# Mutating a minibinder against a Rathayibacter sigma factor

The surface covered by the binder is a mostly helical patch of a sigma-70 family RNA polymerase sigma factor from an unclassified Rathayibacter. It mixes small alanines with aromatic, aliphatic and charged side chains.

Target sequence: MRHMPAPLAGPDRFAAVAAAVADPVRRYLWRRTDSATADDVLAATLSVLWRRSADVPEDDPVPWAIGVARLQLQNARRMQRRQVMLAQRIAVVDPPQVQIDEGEASGTEETVRLVLARMREQDAELLRLWAWEELDVRGIAAVLGVTANAVSIRLHRARRRFAELYDSTDPHAPEGGLR

Starting minibinder, 75 residues: EMSPEELLEEMKKHKNKSPILREFYEIFRRKFKRFIRLREANDPDDDPLRRRLERQLYQLADIFMNLVDYYEARQ

The two are predicted to dock like this:
Amino acid sequence: MRHMPAPLAGPDRFAAVAAAVADPVRRYLWRRTDSATADDVLAATLSVLWRRSADVPEDDPVPWAIGVARLQLQNARRMQRRQVMLAQRIAVVDPPQVQIDEGEASGTEETVRLVLARMREQDAELLRLWAWEELDVRGIAAVLGVTANAVSIRLHRARRRFAELYDSTDPHAPEGGLR
Amino acid sequence: EMSPEELLEEMKKHKNKSPILREFYEIFRRKFKRFIRLREANDPDDDPLRRRLERQLYQLADIFMNLVDYYEARQ
């Protein structure tokens, strides 16, 4: 294992991994934030990769990179809440380009968005990673830093809860308590 | 020590030598535009963000130039 290609050159390892993960990470970010924040988080993610390229899994670097991006996005959102007035000034000078996630919403797309908004955030994110990033259970486990077994159980429950909410169209209109 | 403007021009010379170099250049360029706008506005409330953008610009440029030096040394 120590003789794997990782010792061949840190910069070669970085370049190969970065080439493989930049687009998936950018798409992950574009689905969750505006273009300026996405650039910030992508840059931070690539900087982490530069420092830690030897730590990246050989067989699938994308979940690892999305996991880093997820943590960096959480950090960026925390900072933005402190910088709300500043963000509004930047938007005026350099208008945001990101609105595609909310664009031409169909009835189905709006229903999905509303159902996800009614779920616990951690469950909604499991569904997004599975459906949008198309990660399997192992990939999601790598992103979240938990076991594959834990993901399997939680994803199963999240899908069931989604289906229940989606089918009911109005979760606050129970019929004899069955809903 | 090179300014962000000088770094942009230096990076531009190498950006097409690989896909990852071009990626770093484009991220740098967009972030550079944001940095310049904040520096020109000169509003003290922006100082934390402006400083973070500046640090990120130098970090990106450092990685970029290390990659360039590495590839050139291998030739």

All structures were computed, and computation rather than measurement also decided whether a mutation strengthened binding, weakened it or left it alone. The starting design could not be placed on the target with confidence. Each variant was made from the best design so far, called the current lead, and compared with it. All mutations were in the binder.

## E to L at position 23

Changing E to L at position 23, in the second helix, increased predicted affinity. The binder now had a defined position, with L23 lightly touching the target's A22, R26, L42 and L46. These neighbours are mostly nonpolar, so leucine probably suited them better than a charged glutamate did. The variant became the current lead.

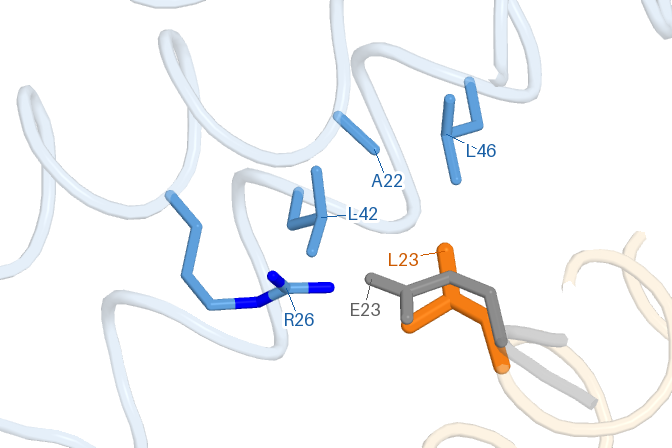
E to L at position 23, with the old side chain in gray, the new one in orange and target residues A22, R26, L42 and L46 in blue. In every panel, a dashed line is a polar contact in that particular model; some don't hold up in repeat predictions, and the text doesn't count them.

## L to P at position 23

The variant with L to P at position 23 was predicted to bind worse. Leucine's light contacts gave way to a model with no reliable binding position. Proline lacks the backbone NH needed for helical hydrogen bonding and may have distorted the second helix. L23 stayed.

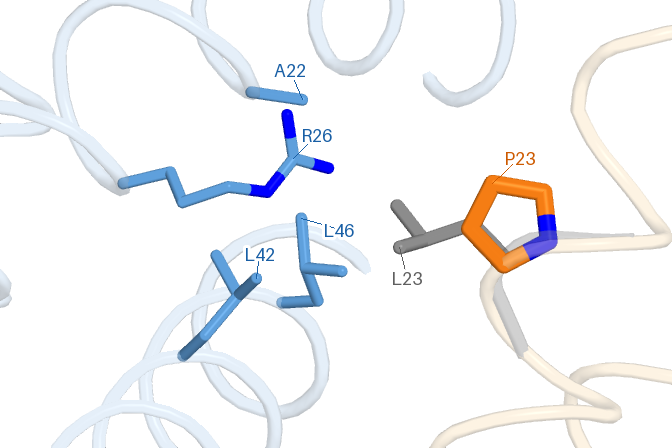
L to P at position 23, overlaid on the earlier design's pose beside target residues A22, R26, L42 and L46.

## F to L at position 24

With F to L at position 24, predicted binding was stronger. The phenylalanine in the second helix had rested against the target's F14 and L46, whereas leucine only grazed L46. Reduced contact does not itself explain the gain, though a smaller side chain may have let the helix settle more comfortably. L24 was carried forward.

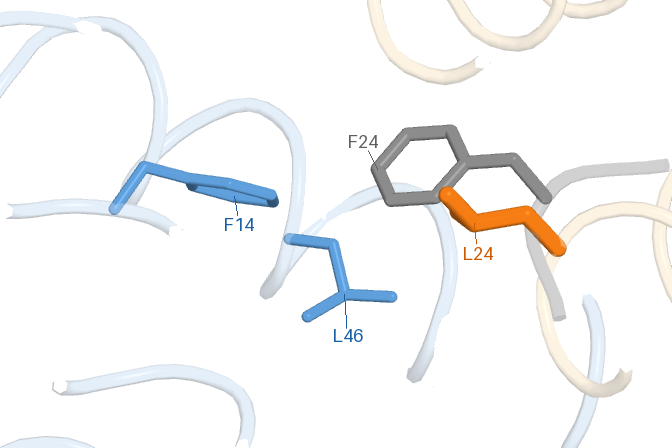
F to L at position 24, with target residues F14 and L46.

## L to V at position 23 and Q to H at position 56

Combining L to V at position 23 with Q to H at position 56 gave a variant that scored far below the current lead. L23 had been lying against the target's L42, and Q56, in the third helix, had brushed the target's D40. Afterwards the binder's placement was uncertain. Valine's shorter reach or histidine's rigid ring could have been responsible, but their effects could not be separated. Neither was kept.

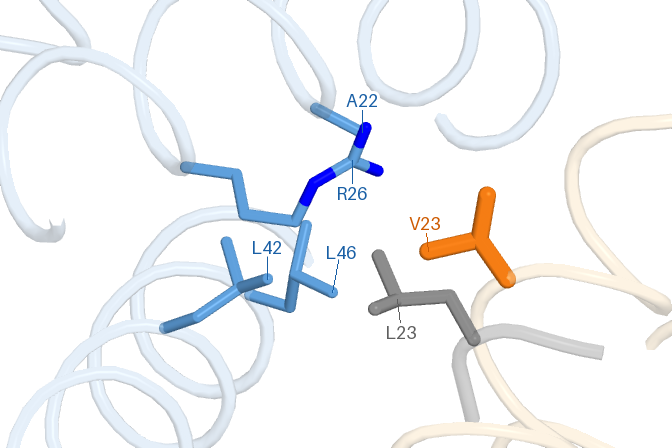
L to V at position 23, with target residues A22, R26, L42 and L46.

## L to Q at position 53

Predicted affinity increased greatly on changing L to Q at position 53. Leucine at this third-helix site had made no consistent contact with the target, while glutamine formed a hydrogen bond to the target's D40. The binder's K31 also came to rest on the target's A43. An amide can donate a hydrogen bond to a carboxylate, as leucine cannot, and this probably helped anchor the helix. This variant took over as the current lead.

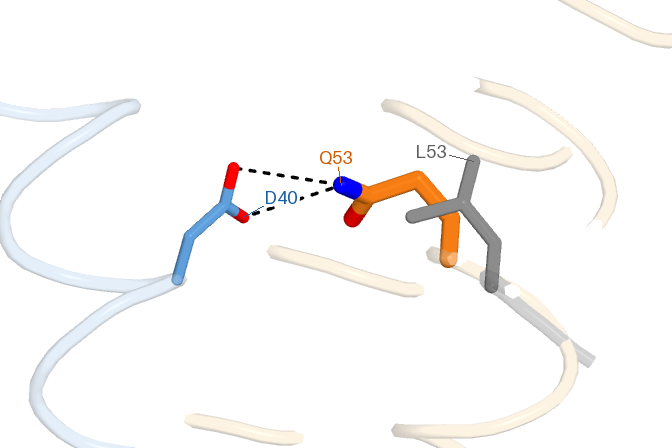
L to Q at position 53, with target residue D40.

## L to M at position 23 and L to F at position 67

Together, L to M at position 23 and L to F at position 67 were expected to hurt binding badly. L23 had been skimming the target's A22 and R26, and methionine sat more firmly against A22 and L46. In the third helix, L67 had nestled among the target's P11, F14 and W50, but phenylalanine met P11 and A15 instead. Losing the aromatic partners is a plausible cause, although neither mutation was tested alone. Both were dropped.

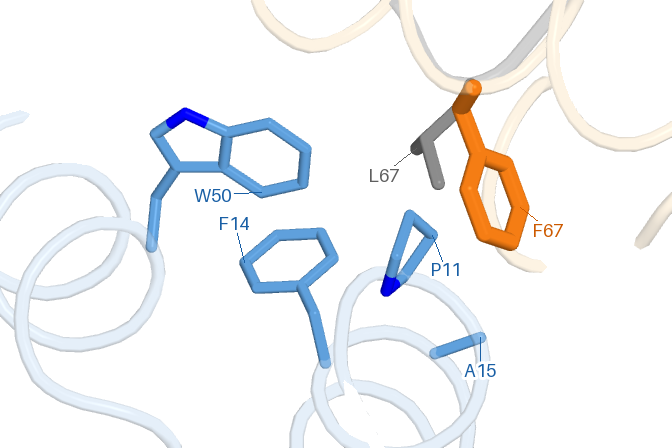
L to F at position 67, with target residues P11, F14, A15 and W50.

## R to K at position 74

Changing R to K at position 74 left predicted binding about the same. From the end of the third helix, either side chain formed a salt bridge with the target's D12, suggesting that the positive charge mattered more than the group carrying it. The current lead retained R74.

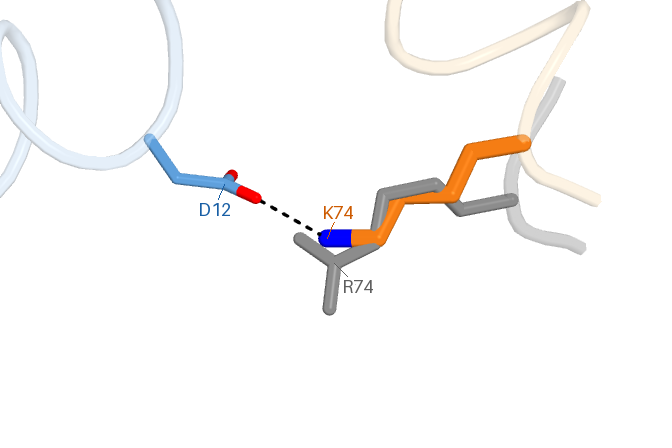
R to K at position 74, with target residue D12.

## L to H at position 67

Predicted binding was weaker with L to H at position 67. Histidine lay against the same target residues as leucine: P11, F14 and W50. The difference was therefore more likely one of chemistry, since a polar ring is costly to shield from water among nonpolar neighbours. Leucine was kept.

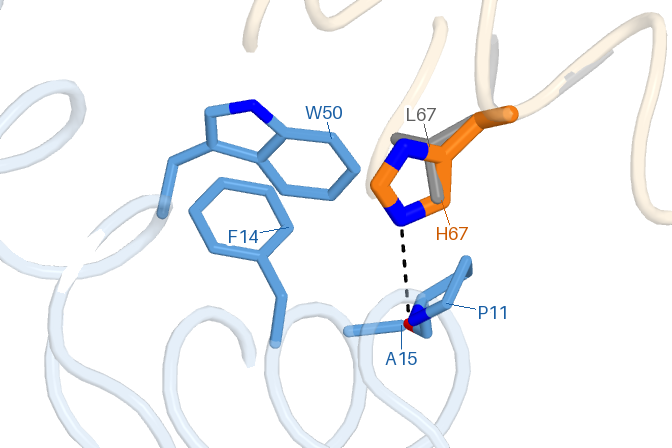
L to H at position 67, with target residues P11, F14, A15 and W50.

## I to L at position 63

The variant carrying I to L at position 63 was predicted to bind far worse. This third-helix isoleucine had pressed against the target's F14 and W50. Leucine contacted L46 and W50, and the binder shifted. Its L23 and I27 gained contact with the target's L42 and D39 respectively, but K31 left the target's A43, and the hydrogen bonds from Q53 and Q56 to the target's D40 disappeared. Moving a side-chain branch apparently disturbed distant parts of the interface. I63 stayed.

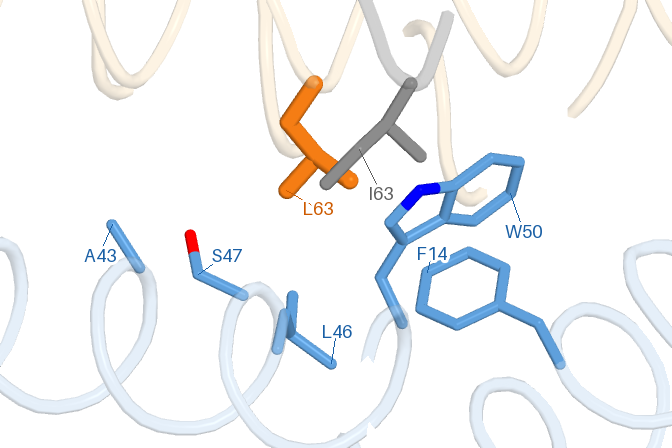
I to L at position 63, with target residues F14, A43, L46, S47 and W50.

## L to K at position 49 and R to Y at position 52

A variant pairing L to K at position 49 with R to Y at position 52, both in the third helix, scored above the current lead. Position 49 had no lasting target contact before or after. R52 had leaned on the target's M79, whereas Y52 lay against D40, the aspartate already held by the binder's glutamines. Tyrosine may have reinforced that site, and lysine may have suited a position away from the interface, but neither effect was isolated. Both were carried forward.

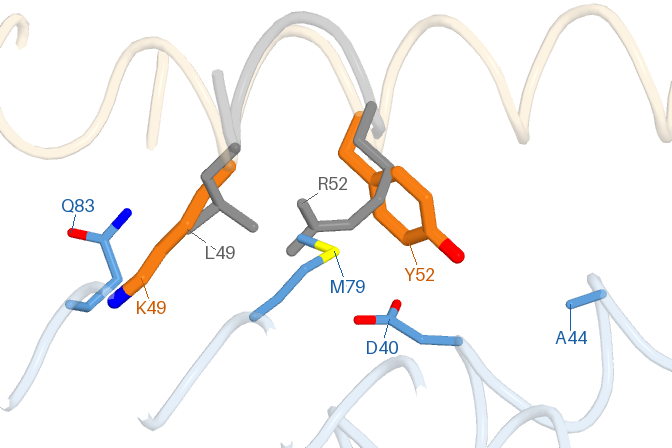
R to Y at position 52 and L to K at position 49, with target residues D40, A44, M79 and Q83.

## N to M at position 66

Predicted affinity decreased with N to M at position 66, in the third helix. Both side chains rested on the target's W50, so the contacts did not explain the loss. A more hydrophobic residue beside tryptophan was not automatically an advantage, and N66 remained.

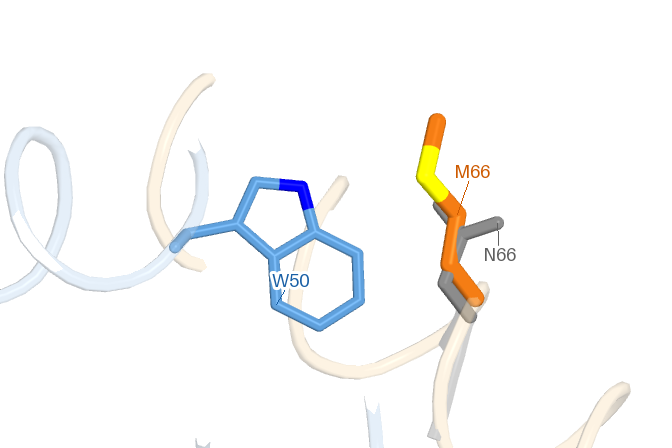
N to M at position 66, with target residue W50.

## L to K at position 60

Changing L to K at position 60 made predicted binding much weaker. From the middle of the third helix, leucine had covered the target's A43, and with lysine no dependable binding arrangement emerged. Alanine's methyl group offers nothing to offset a buried charge, which may explain the result. The mutation was discarded.

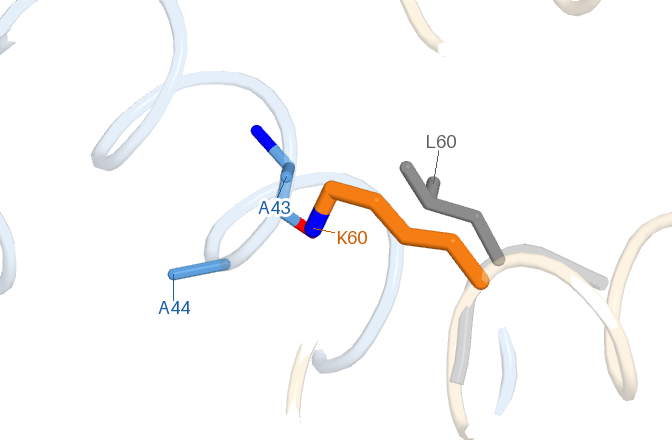
L to K at position 60, superimposed on the earlier design's pose beside target residues A43 and A44.

## I to L at position 63, with K49 and Y52 present

Made in the lead that now carried K49 and Y52, I to L at position 63 again sharply decreased predicted affinity. This time leucine kept isoleucine's contacts with the target's F14 and W50 and added L46. However, the binder's I20 moved from the target's F14 and A15 to A18, and K31 again lost the target's A43. In both backgrounds, leucine's shape seemed to come at the expense of contacts elsewhere. Isoleucine was retained.

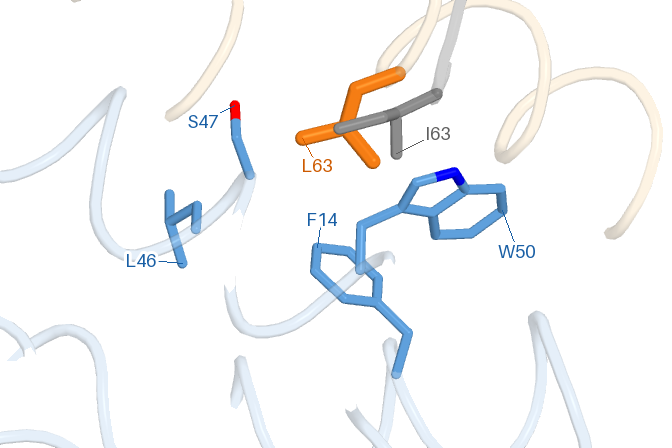
I to L at position 63, with target residues F14, L46, S47 and W50.

## Q to R at position 56

The mutation Q to R at position 56 was expected to hurt binding. Glutamine had lain against the target's D40 and hydrogen-bonded to its backbone. Arginine instead formed a salt bridge with D40 and touched A44. The binder's R34 also gained a hydrogen bond to the target's S35 and a salt bridge with D39, while I63 reached the target's S47. These additions apparently did not make up for glutamine's close fit and backbone bond, and Q56 stayed.

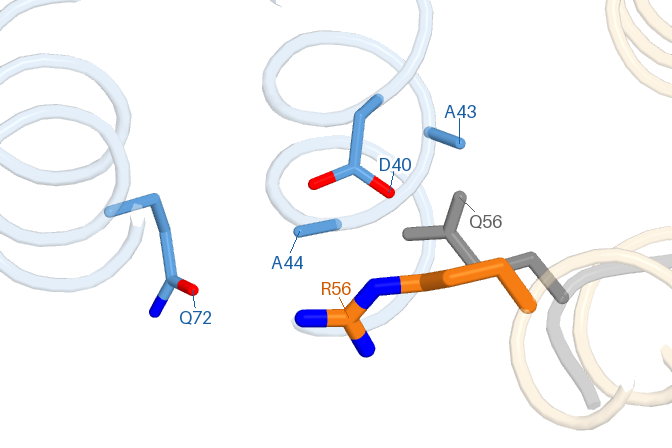
Q to R at position 56, with target residues D40, A43, A44 and Q72.

## I to Y at position 63

With I to Y at position 63, the variant scored far below the current lead. Isoleucine had fitted against the target's F14 and W50, but the tyrosine variant could not be reliably positioned. Its large ring was probably a poor match for a site where even leucine had fared badly. It was not kept.

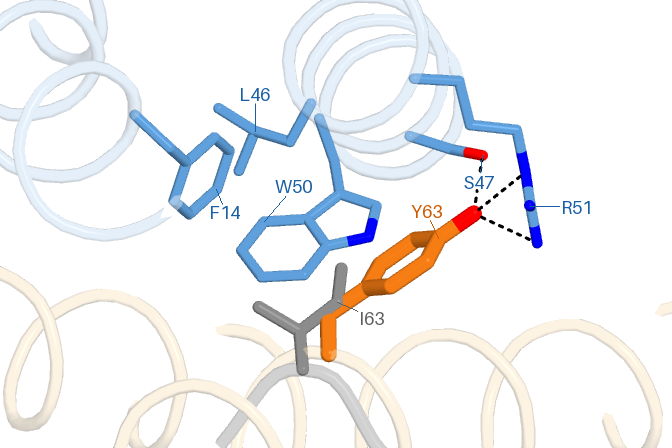
I to Y at position 63, with target residues F14, L46, S47, W50 and R51.

## Q to R at position 59

The binder was predicted to bind worse after Q to R at position 59. Both side chains made only glancing contact from the third helix to the target's S47, leaving no clear structural explanation. Q59 remained.

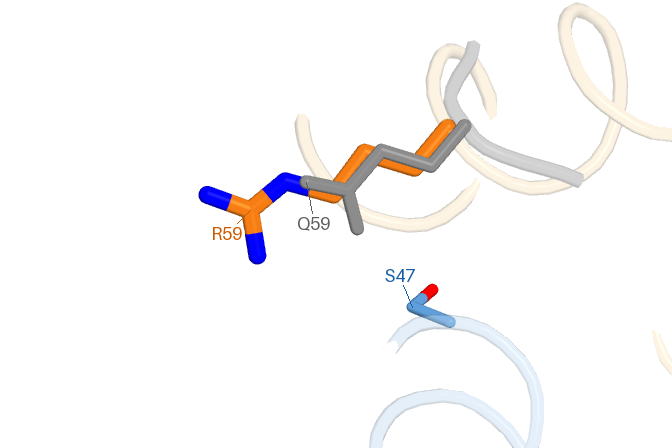
Q to R at position 59, with target residue S47.

## D to I at position 45

Predicted affinity was essentially unchanged by D to I at position 45. Aspartate, near the start of the third helix, had just reached the target's Q83, while isoleucine settled against L86. This peripheral nonpolar contact brought no evident benefit, and the current lead kept D45.

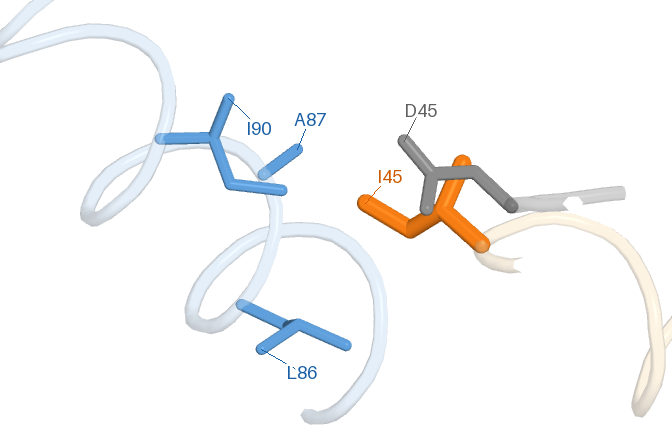
D to I at position 45, with target residues L86, A87 and I90.

## Q to E at position 56

Predicted binding became far weaker with Q to E at position 56. Glutamate resembles glutamine in size, but it replaced the hydrogen bond to the backbone of the target's D40 with a negative charge close to that aspartate. The binder's Y52 also lost contact with D40. Repulsion and the missing donor probably outweighed a new salt bridge from R34 to the target's D39 and a contact from I63 to the target's S47. Glutamine was retained.

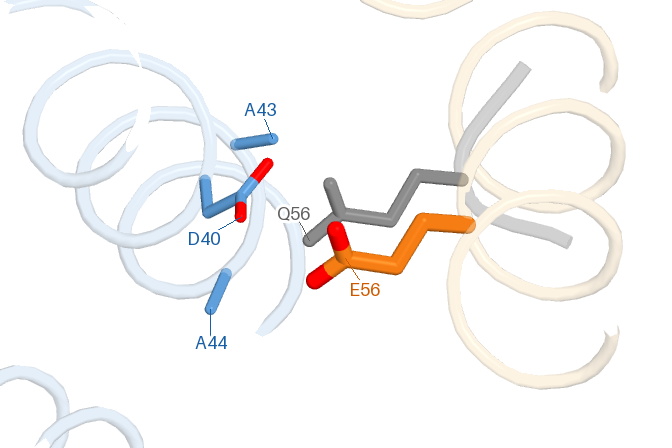
Q to E at position 56, with target residues D40, A43 and A44.

## The final design and what the target favors

The best design carried E to L at position 23, F to L at position 24, L to K at position 49, R to Y at position 52 and L to Q at position 53. It was predicted to bind far better than the start, with a confidently modelled interface.

Final sequence: EMSPEELLEEMKKHKNKSPILRLLYEIFRRKFKRFIRLREANDPDDDPKRRYQERQLYQLADIFMNLVDYYEARQ

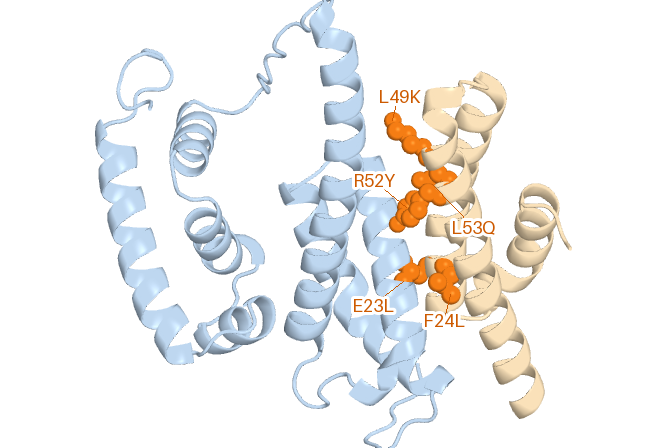
The whole final complex, with the target in pale blue, the binder in pale orange and side chains that differ from the start as orange spheres.

The predictions favored closely fitting aliphatic side chains over the target's nonpolar surface. The binder's I63 and L67 covered the target's F14 and W50, with L67 also reaching P11, and the binder's L60 covered A43. Around them, binder residues I20, I27 and N66 met the target's F14 and A15, its L42, and its W50, respectively. Leucine was favored at binder positions 23 and 24 despite modest contact.

The target's aspartates called for hydrogen-bond donors and well-placed positive charges. Its D40 was held by the binder's neutral Q53 and Q56, flanked by Y52 and paired with K31. Its D39 formed a salt bridge with the binder's R30, and its D12 engaged the binder's Y70 and R74, where lysine did about as well as arginine.

The predictions argued against proline at position 23, a charge of either sign at 56, arginine at 59, lysine at 60, leucine or tyrosine at 63, methionine at 66 and histidine at 67. Overall, they favored a binder that preserved both the precise nonpolar fit at the target's F14 and W50 and the glutamine hydrogen bonds at its D40.